The target was a putative DNA-binding protein of the MmcQ/YjbR family, from Lactobacillaceae.

Target sequence: MHRQELIDLVKLTTHSFEDYPFNTAHRQDKIIWTVMRRVTNQKIIALIFEKNDALMIDLKLTPDHGEIMRQRQGVYPGYHMNKTHWNNIIVNDTDLSKTELINMIKESDRLTS

Starting nanobody, numbered sequentially like the target: DVQLVESGGGLVQPGGSLRLSCAYSGSVNDNSAIDWYRQAPGKERELVAGIEWIPIIGADSTNYADSVKGRFTISRDSAKNTVYLQMNSLKPEDTAVYYCNAMVVTDTLAGEYWGQGTQVTVSS

In silico complex, binder last:
Amino acid sequence: MHRQELIDLVKLTTHSFEDYPFNTAHRQDKIIWTVMRRVTNQKIIALIFEKNDALMIDLKLTPDHGEIMRQRQGVYPGYHMNKTHWNNIIVNDTDLSKTELINMIKESDRLTS
Amino acid sequence: DVQLVESGGGLVQPGGSLRLSCAYSGSVNDNSAIDWYRQAPGKERELVAGIEWIPIIGADSTNYADSVKGRFTISRDSAKNTVYLQMNSLKPEDTAVYYCNAMVVTDTLAGEYWGQGTQVTVSS
Repeated sequence: MHRQELIDLVKLTTHSFEDYPFNTAHRQDKIIWTVMRRVTNQKIIALIFEKNDALMIDLKLTPDHGEIMRQRQGVYPGYHMNKTHWNNIIVNDTDLSKTELINMIKESDRLTS
Repeated sequence: DVQLVESGGGLVQPGGSLRLSCAYSGSVNDNSAIDWYRQAPGKERELVAGIEWIPIIGADSTNYADSVKGRFTISRDSAKNTVYLQMNSLKPEDTAVYYCNAMVVTDTLAGEYWGQGTQVTVSS
């Protein structure tokens, strides 16, 4: 799955838009941080980025669900975000199904409504 | 609210040492990537050193500009909510204003924050 496909999956699953708050002229970090915000309240549903050639997404889950999902391959505590609720998924190195990923996106949307 | 406060700048002789501090509060925490930048007169702002927590290894990772490798060390004291830049073997070309920078992402906030800077002067 490529970056744009993941962005499109989040938009298909939620009512969200892309925001790019970290692409400033003086940053030497060349990572493109795509912040997916809900249209209705602008809360952050997801953070999408590529680091070391790995496509990653941060999603909000309940603490108990996040603890269970972090037992799966390629699921870790949130990257740059609150580790209690946020989880980092290495999209192309996980044993999660596409259906499971969609359900996690829906949960993140619900928890940020 | 986000606050970054730099301190520890001053005047030092070539070959001397200084330790800069970046005290952070509010939405900045141990999950935030924290970088030191510097800007010398007439030059562009440049990255000096960075520290970030890496989920896969469960630990901080550090990086440095080539011009400071082996001389500067970045570290984090979580108990004090402070990131340090230990600067050894200082050279006149290290003269600059040093800025602390944080990338912050929460449920509602996504932004880059800067401190006011602290002057380091290495007199030849």

Every structure and outcome described here was predicted by computation, and none was measured in an experiment.

What Ala33Val + Glu52Gln + Thr106Gly + Thr108Val produced was weaker predicted binding to the target. In CDR2, Glu52 had formed a salt bridge with the target's Lys51 and hydrogen bonds to its Tyr79 and His80, whereas the uncharged glutamine only grazed them. The other mutated positions kept their contacts, but the binder's Asp107 lost its bonds to the target's Lys60 and Trp86. These polar losses may have outweighed new bonds to the target's Arg27. The starting design remained the parent sequence, against which the next mutant was judged.

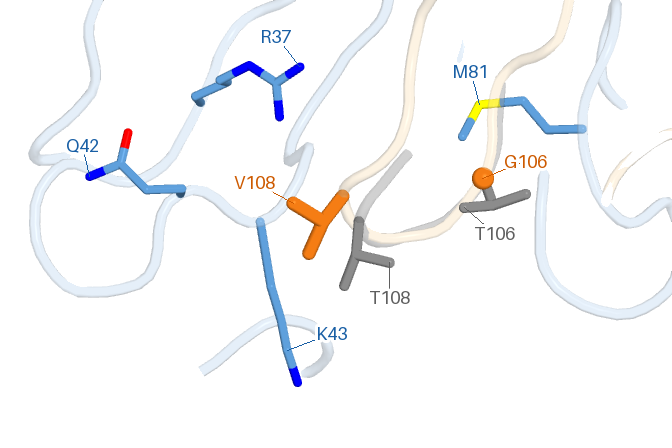
Thr108Val and Thr106Gly beside the target's Arg37, Gln42, Lys43 and Met81, with old side chains gray, new ones orange and target residues blue. Here and below, any dashes link polar atoms that lie close in one sampled model; the description keeps to bonds found in a majority of the models.

For the binder carrying Glu52Arg + Ala110Trp + Gly111Leu + Glu112Lys, the predicted association was strongly disfavored relative to the parent sequence. No reliable binding arrangement emerged. Glu52 and Glu112 had paired with the target's Lys51 and Arg27, so reversing their charges could have turned attraction into repulsion. Tryptophan also added bulk where the small Ala110 had nestled against the target's Pro21, Phe22 and Val35.

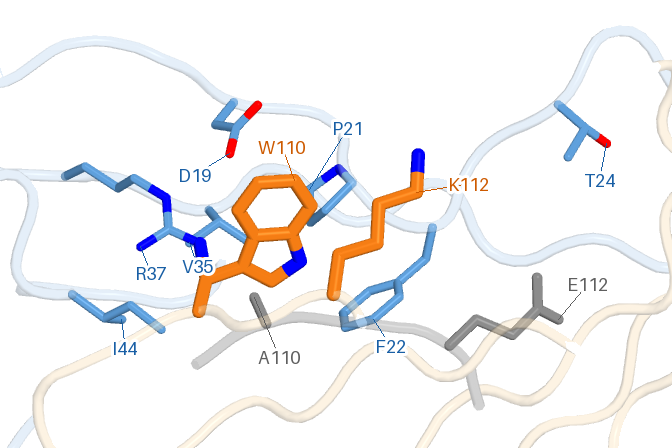
Ala110Trp and Glu112Lys with target residues including Pro21, Phe22, Thr24 and Val35.

The outcome of Asn31Asp was a more stable modelled complex. This CDR1 asparagine had lain against the target's His80 and Lys83, hydrogen bonding to that lysine and to the Met81 backbone. Aspartate instead rested against Met81 and Asn82 and formed a salt bridge with Lys83. It is nearly the same size as asparagine, so the gain probably came from placing a negative charge beside a positive one. Asp31 was carried forward in the parent sequence.

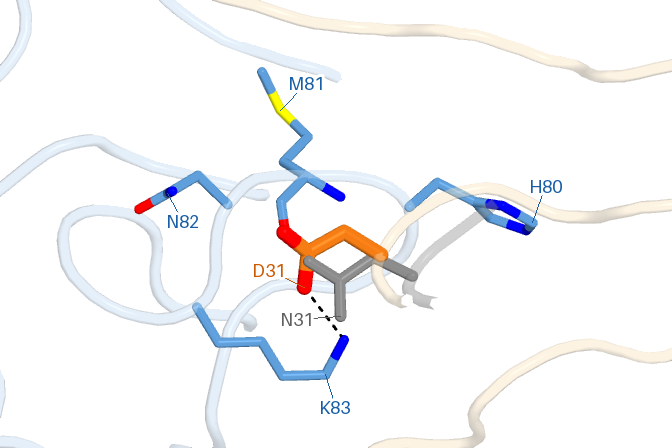
Asn31Asp beside the target's His80, Met81, Asn82 and Lys83.

The mutant Ile54Phe + Pro55Trp + Val105Ser + Glu112Leu was probably a worse binder, according to the prediction. Its new CDR2 rings reached further across the target, Phe54 to Lys51 and Trp55 to Asn88. In CDR3, however, Ser105 lost valine's contact with the target's Phe22, and Leu112 could keep neither the salt bridge to Arg27 nor the hydrogen bond to His26. The binder's Trp53 also left the target's Pro77 and Lys83. The added aromatic surface apparently did not make up for these losses.

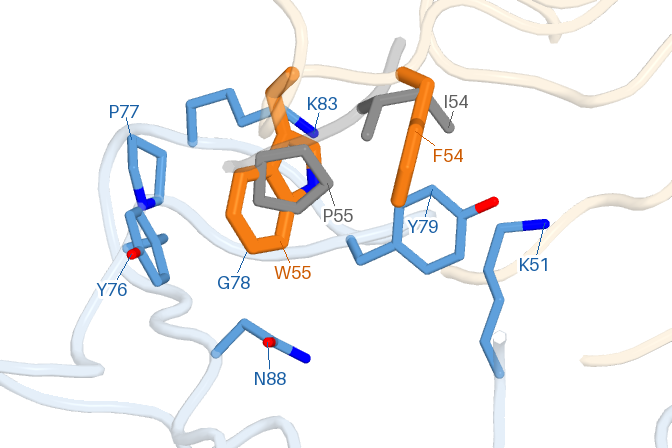
Pro55Trp and Ile54Phe with target residues including Lys51, Tyr76, Tyr79 and Asn88.

What Pro55Gln + Val105Thr + Thr108Ile + Leu109Phe produced was much weaker predicted binding. The binder shifted on the target. Pro55 had sat against the target's Tyr76 and Tyr79, but glutamine found no lasting partner, and the nearby Glu52 lost its bonds to the target's Lys51 and Tyr79. Thr105 gained a hydrogen bond to the target's His80 backbone, Ile108 lost touch with its Lys43, and Phe109 stayed peripheral. The loosening of CDR2 was a plausible cause.

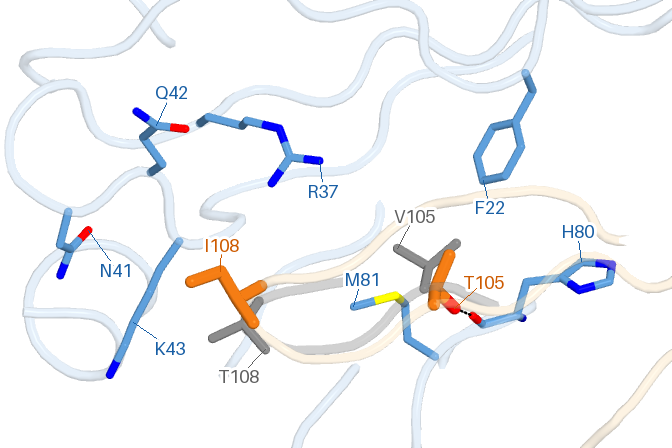
Val105Thr and Thr108Ile with target residues including Phe22, Arg37, Lys43, His80 and Met81.

For the binder carrying Ala110Tyr, the computed association was far less favorable than for the parent sequence. The mutant could not be placed on the target with confidence. Alanine's methyl group had fitted against the target's Pro21, Phe22 and Val35. This patch is nonpolar, but the result suggested that it could not take a large ring without disturbing the fit of CDR3.

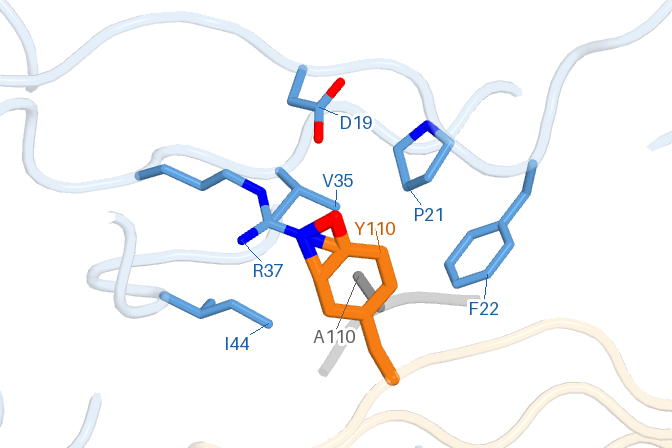
Ala110Tyr facing the target's Pro21, Phe22, Val35 and Ile44.

The outcome of Met103Tyr was a greatly destabilized complex in the prediction. Methionine in CDR3 had lain against the target's Phe22 and Trp33, while the tyrosine mutant gave no dependable arrangement. A flexible, sulfur-containing chain can mold itself to aromatic faces, and a rigid ring tipped with a hydroxyl may have been unable to follow the same contour.

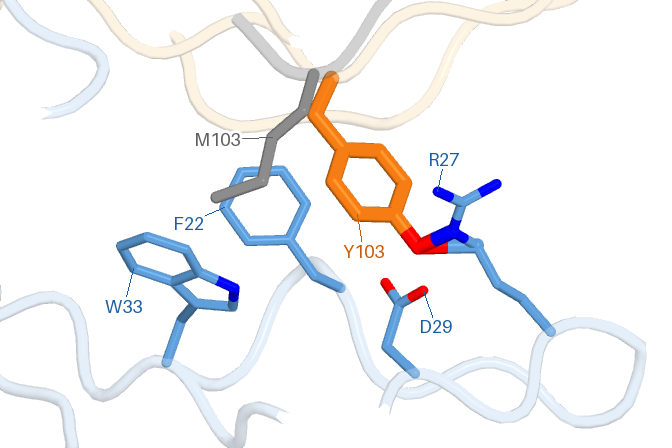
Met103Tyr near the target's Phe22, Arg27, Asp29 and Trp33.

The mutant Pro55Gln was predicted to be a much worse binder. Its position on the target was uncertain, so this mutation was damaging even without its earlier companions. Proline offers a compact nonpolar ring to aromatic residues such as the target's Tyr76 and Tyr79, and it also restricts the backbone. Glutamine probably sacrificed both the fit and the shape of the CDR2 loop.

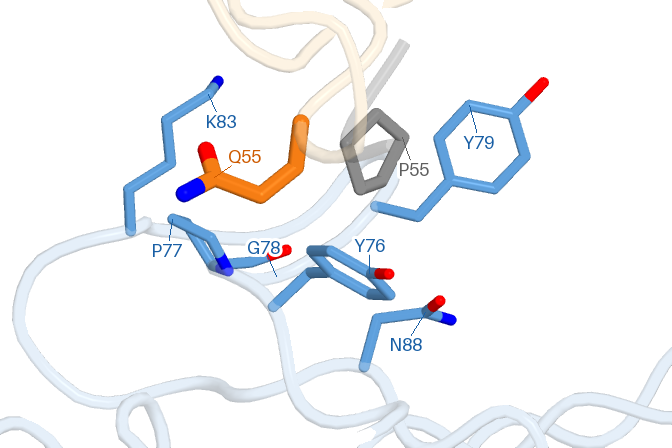
Pro55Gln laid onto the parent sequence's pose, near the target's Tyr76, Pro77 and Tyr79.

What Glu52Val + Trp53Phe + Thr106Ser + Asp107Ser produced was a large drop in predicted binding. No convincing complex formed. Valine removed the carboxylate that had engaged the target's Lys51, Tyr79 and His80, and Ser107 removed the one that had reached its Lys60 and Trp86. Trp53, which had leaned on the target's Pro77 and Lys83, also became smaller, while position 106 had contributed little. Losing polar anchors in both CDR2 and CDR3 may have been too much.

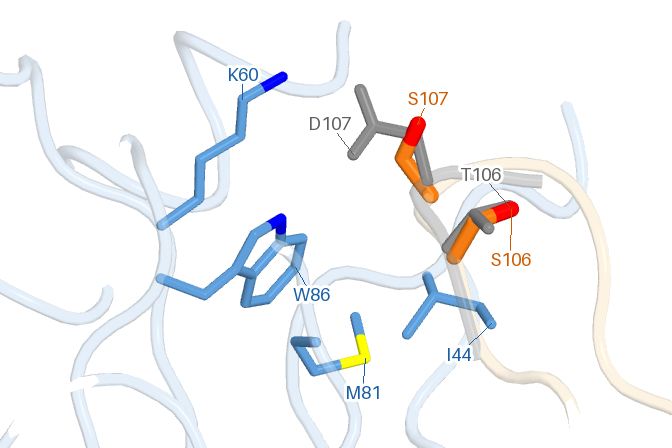
Asp107Ser and Thr106Ser beside the target's Ile44, Lys60, Met81 and Trp86.

For the binder carrying Ile56Trp, the modelled association was favored over that of the parent sequence. Isoleucine had reached only the target's Tyr76, whereas tryptophan spread across Lys51, Met56, Tyr76 and Tyr79. The binder's neighboring Pro55 traded its contact with the target's Tyr76 for one with Pro77. The broad indole ring seemed to cover aromatic and aliphatic surface that isoleucine had left unused. Trp56 joined Asp31 in the parent sequence.

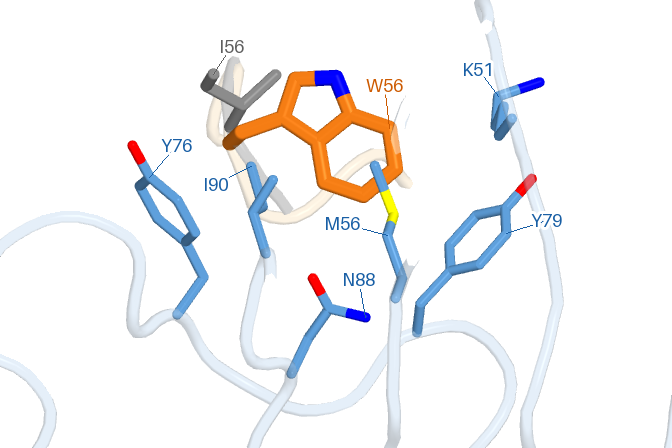
Ile56Trp among the target's Lys51, Met56, Tyr76, Tyr79, Asn88 and Ile90.

The outcome of Pro55Lys was a severe predicted destabilization of the complex. Proline had been resting against the target's Pro77 and Tyr79, and with lysine the binder had no well-defined placement. A long, charged chain is a poor substitute in such a ring-against-ring contact. Since uncharged glutamine had also fared badly, the loss of proline probably mattered more than the added charge.

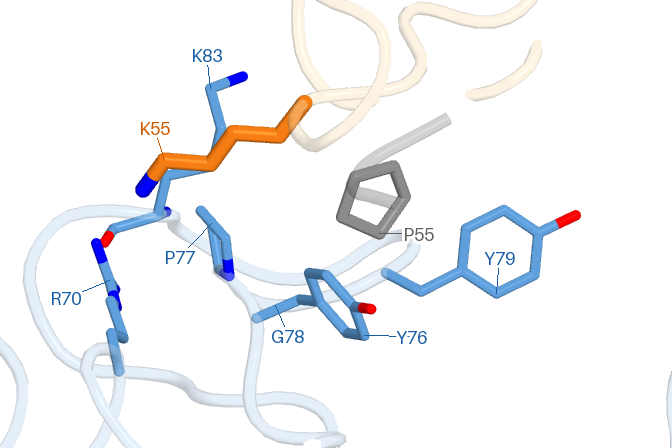
Pro55Lys laid onto the parent sequence's pose, near the target's Arg70, Tyr76, Pro77, Tyr79 and Lys83.

The mutant Asp31Trp + Ala33Asn + Glu52Tyr + Val105Tyr was expected to be a far poorer binder. Its docking was too uncertain to read new contacts from. Aromatic rings replaced the acids that had paired with the target's Lys83 and Lys51, and another replaced the compact Val105 against the target's Phe22, Leu47 and Met81. Ala33 had only brushed the target's His80. Lost charge pairing and crowding were both plausible, and could not be separated.

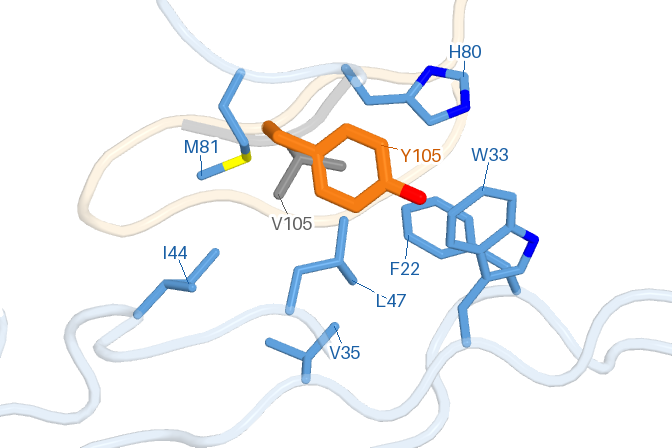
Val105Tyr with target residues including Phe22, Leu47, His80 and Met81.

What Asn29Ser + Ala33Pro + Ile54Asp + Gly58Asp produced was tighter predicted binding. Pro33 in CDR1 settled against the target's His80, and the binder's Trp56 gained contact and a hydrogen bond with the target's Asn88. Positions 29 and 58 had no persistent target contact before or after. Asp54 gave up isoleucine's contact with the target's Tyr79, and Glu52 lost its salt bridge to the target's Lys51, so neither interaction was indispensable. The better seating of Pro33 and Trp56 may have helped, but no single mutation could be credited. All four entered the parent sequence.

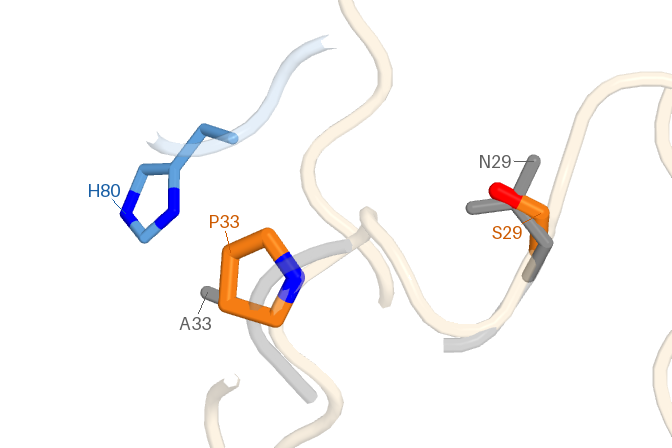
Ala33Pro and Asn29Ser, shown with the target's His80.

For the binder carrying Asp31Ser + Trp53Leu + Thr108Tyr + Ala110Tyr, the predicted association was heavily disfavored against the parent sequence. Ser31 hydrogen bonded to the target's Met81 backbone but lost the salt bridge to Lys83, a residue that Leu53 still touched. Tyr108 lost the backbone hydrogen bond to the target's Arg37. Tyr110 kept alanine's contacts and added the target's Ile44, yet the binder's Met103 and Val105 came away from the target's Trp33 and Phe22, respectively. This fitted the idea that bulk at position 110 unseats the rest of CDR3.

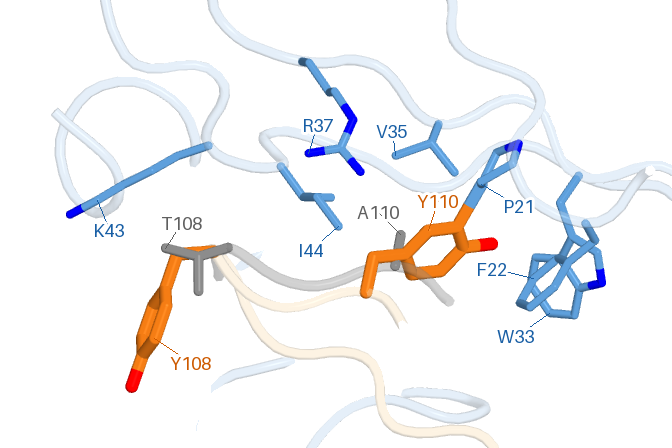
Ala110Tyr and Thr108Tyr with target residues including Pro21, Phe22, Val35, Arg37 and Lys43.

The outcome of Asp31Phe + Glu52Gln + Trp56Leu + Val105Ile was a much less stable computed complex. Phe31 lay against the target's His80, Met81 and Lys83 but could form no salt bridge, and Gln52 lost its hold on Tyr79. Leu56 retained only the target's Tyr76 from tryptophan's broad footprint, while Ile105 added a contact with the target's Leu47. The mutant thus undid the features that had made Asp31 and Trp56 improvements, which probably explained much of the decline.

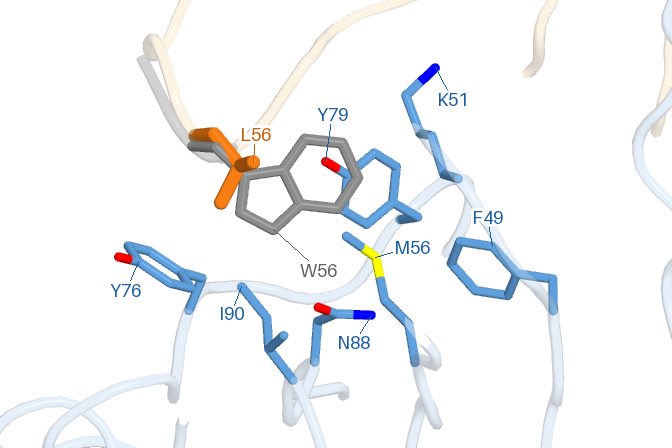
Trp56Leu among target residues including Lys51, Met56, Tyr76, Tyr79 and Asn88.

The mutant Asp31Leu + Met103Val + Val105Tyr + Asp107Val was, by prediction, a much weaker binder. It adopted no trustworthy position on the target. Nonpolar side chains at 31 and 107 removed the acids that had paired with the target's Lys83 and Lys60. Val103 may have been too short to span the target's Phe22, Trp33 and His80 as methionine had, and Tyr105 too large for valine's place against Phe22 and Met81.

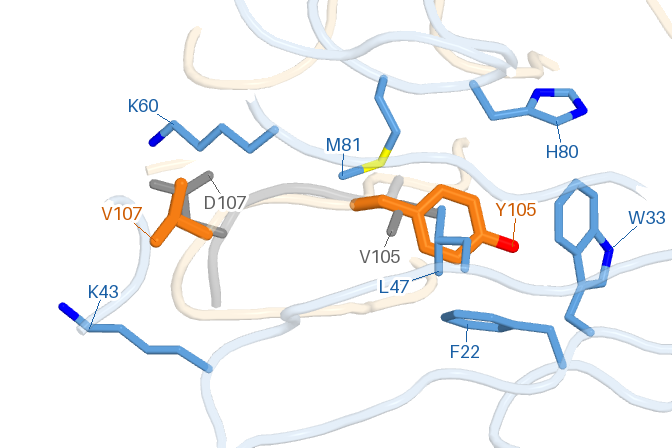
Val105Tyr and Asp107Val with target residues including Phe22, Lys43, Lys60 and Met81.

What Pro33Phe + Asp107Leu + Leu109Ile + Gly111Phe produced was a steep fall in predicted affinity. Phe33 stayed against the target's His80, bonded to it through the backbone and also reached Arg27. Leu107 kept the backbone hydrogen bond with the target's Ile44, but exchanged the Lys60 salt bridge for contacts with the target's Lys43 and Thr112. Positions 109 and 111 remained marginal. The binder's Thr108 and Ala110 slipped from the target's Lys43 and Val35, respectively, suggesting a poorer seat for CDR3.

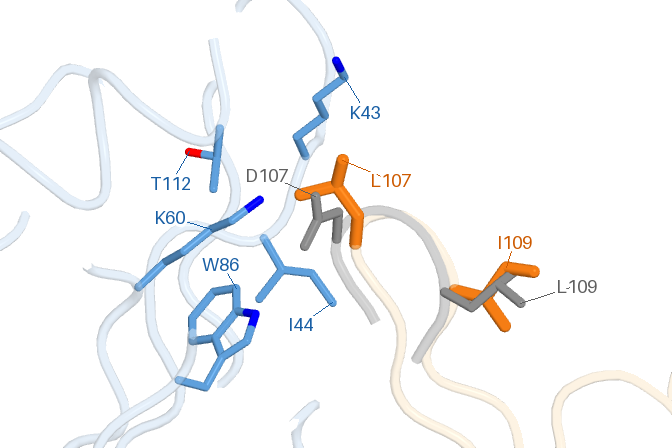
Asp107Leu and Leu109Ile beside the target's Lys43, Ile44, Lys60, Trp86 and Thr112.

For the binder carrying Pro55Phe, the modelled association was far less favorable than for the parent sequence. Phenylalanine touched the target's Tyr76 and Tyr79, where proline had touched Pro77 and Tyr79. The cost appeared in its neighbors: Trp56 reached the target's Ile90 but left its Lys51 and Met56, and Glu52 no longer lay against its Tyr79. Nonpolar character was evidently not enough, and proline probably held the loop in a shape that suited the surrounding side chains.

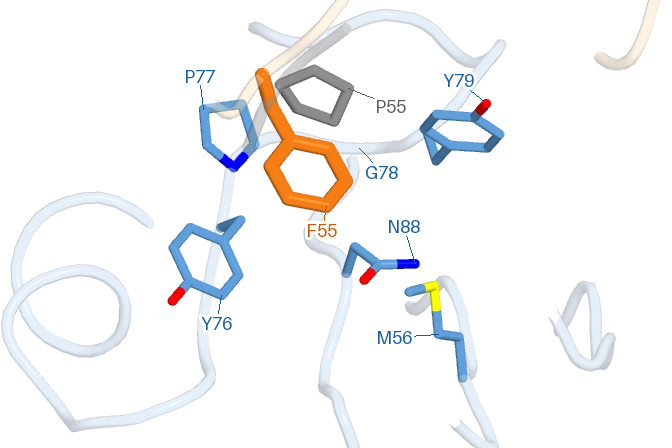
Pro55Phe with target residues including Met56, Tyr76, Pro77 and Tyr79.

The outcome of Glu52Ile + Val104Thr + Thr108Ser + Leu109Phe was a sharp loss of predicted stability for the complex. Ile52 still lay against the target's Tyr79 and His80 but could not hydrogen bond to the tyrosine. Ser108 kept neither the backbone bond to the target's Arg37 nor the contact with its Lys43, and positions 104 and 109 again only skimmed the surface. The binder's Ala110 and Trp114 also lost the target's Val35 and His26, respectively, so the weakening seemed to be spread across the interface.

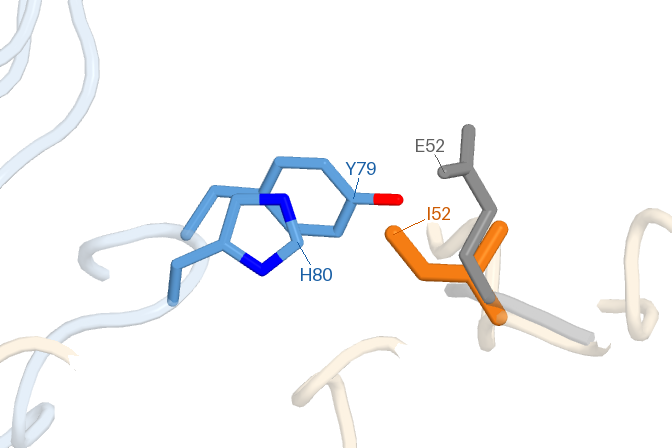
Glu52Ile beside the target's Tyr79 and His80, with the parent binder laid onto the mutant's pose.

The best design overall carried Asn29Ser + Asn31Asp + Ala33Pro + Ile54Asp + Ile56Trp + Gly58Asp. It was predicted to bind far better than the starting nanobody, and its interface was modelled with confidence.

Its sequence was: DVQLVESGGGLVQPGGSLRLSCAYSGSVSDDSPIDWYRQAPGKERELVAGIEWDPWIDADSTNYADSVKGRFTISRDSAKNTVYLQMNSLKPEDTAVYYCNAMVVTDTLAGEYWGQGTQVTVSS

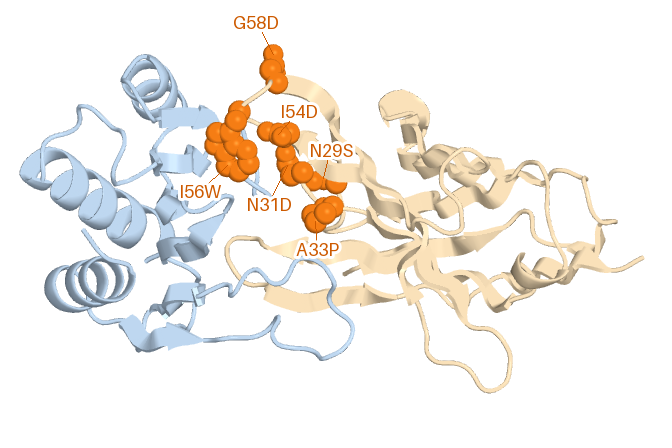
The whole final complex, with the target pale blue, the binder pale orange and the side chains that differ from the start as orange spheres.

Around the target's stretch from Tyr76 to Lys83, the predictions favored an acid at binder position 31 to pair with Lys83, and a large aromatic at 56 to cover Lys51, Met56, Tyr76, Tyr79 and Asn88. Each was supported by a single mutation. They also favored keeping proline at 55, against the target's Pro77 and Tyr79, since glutamine, lysine and phenylalanine each did badly alone. Glu52, hydrogen bonded to the target's Tyr79, and Pro33, against its His80, completed this region, although neither was tested in isolation.

In CDR3, the predictions favored a close fit around the target's Phe22, with flexible methionine at 103, compact valine at 105 and small alanine at 110. On the less direct evidence of combined mutations, they favored keeping Asp107 for the target's Lys60, Thr108 for its Arg37 and Lys43, and Glu112 for its His26 and Arg27. The changes to avoid were replacing Pro55, putting large rings at 103 or 110, and stripping away the acids that faced the target's basic residues. Added bulk helped at position 56, where there appeared to be surface left to cover, but elsewhere it often came with lost contacts nearby.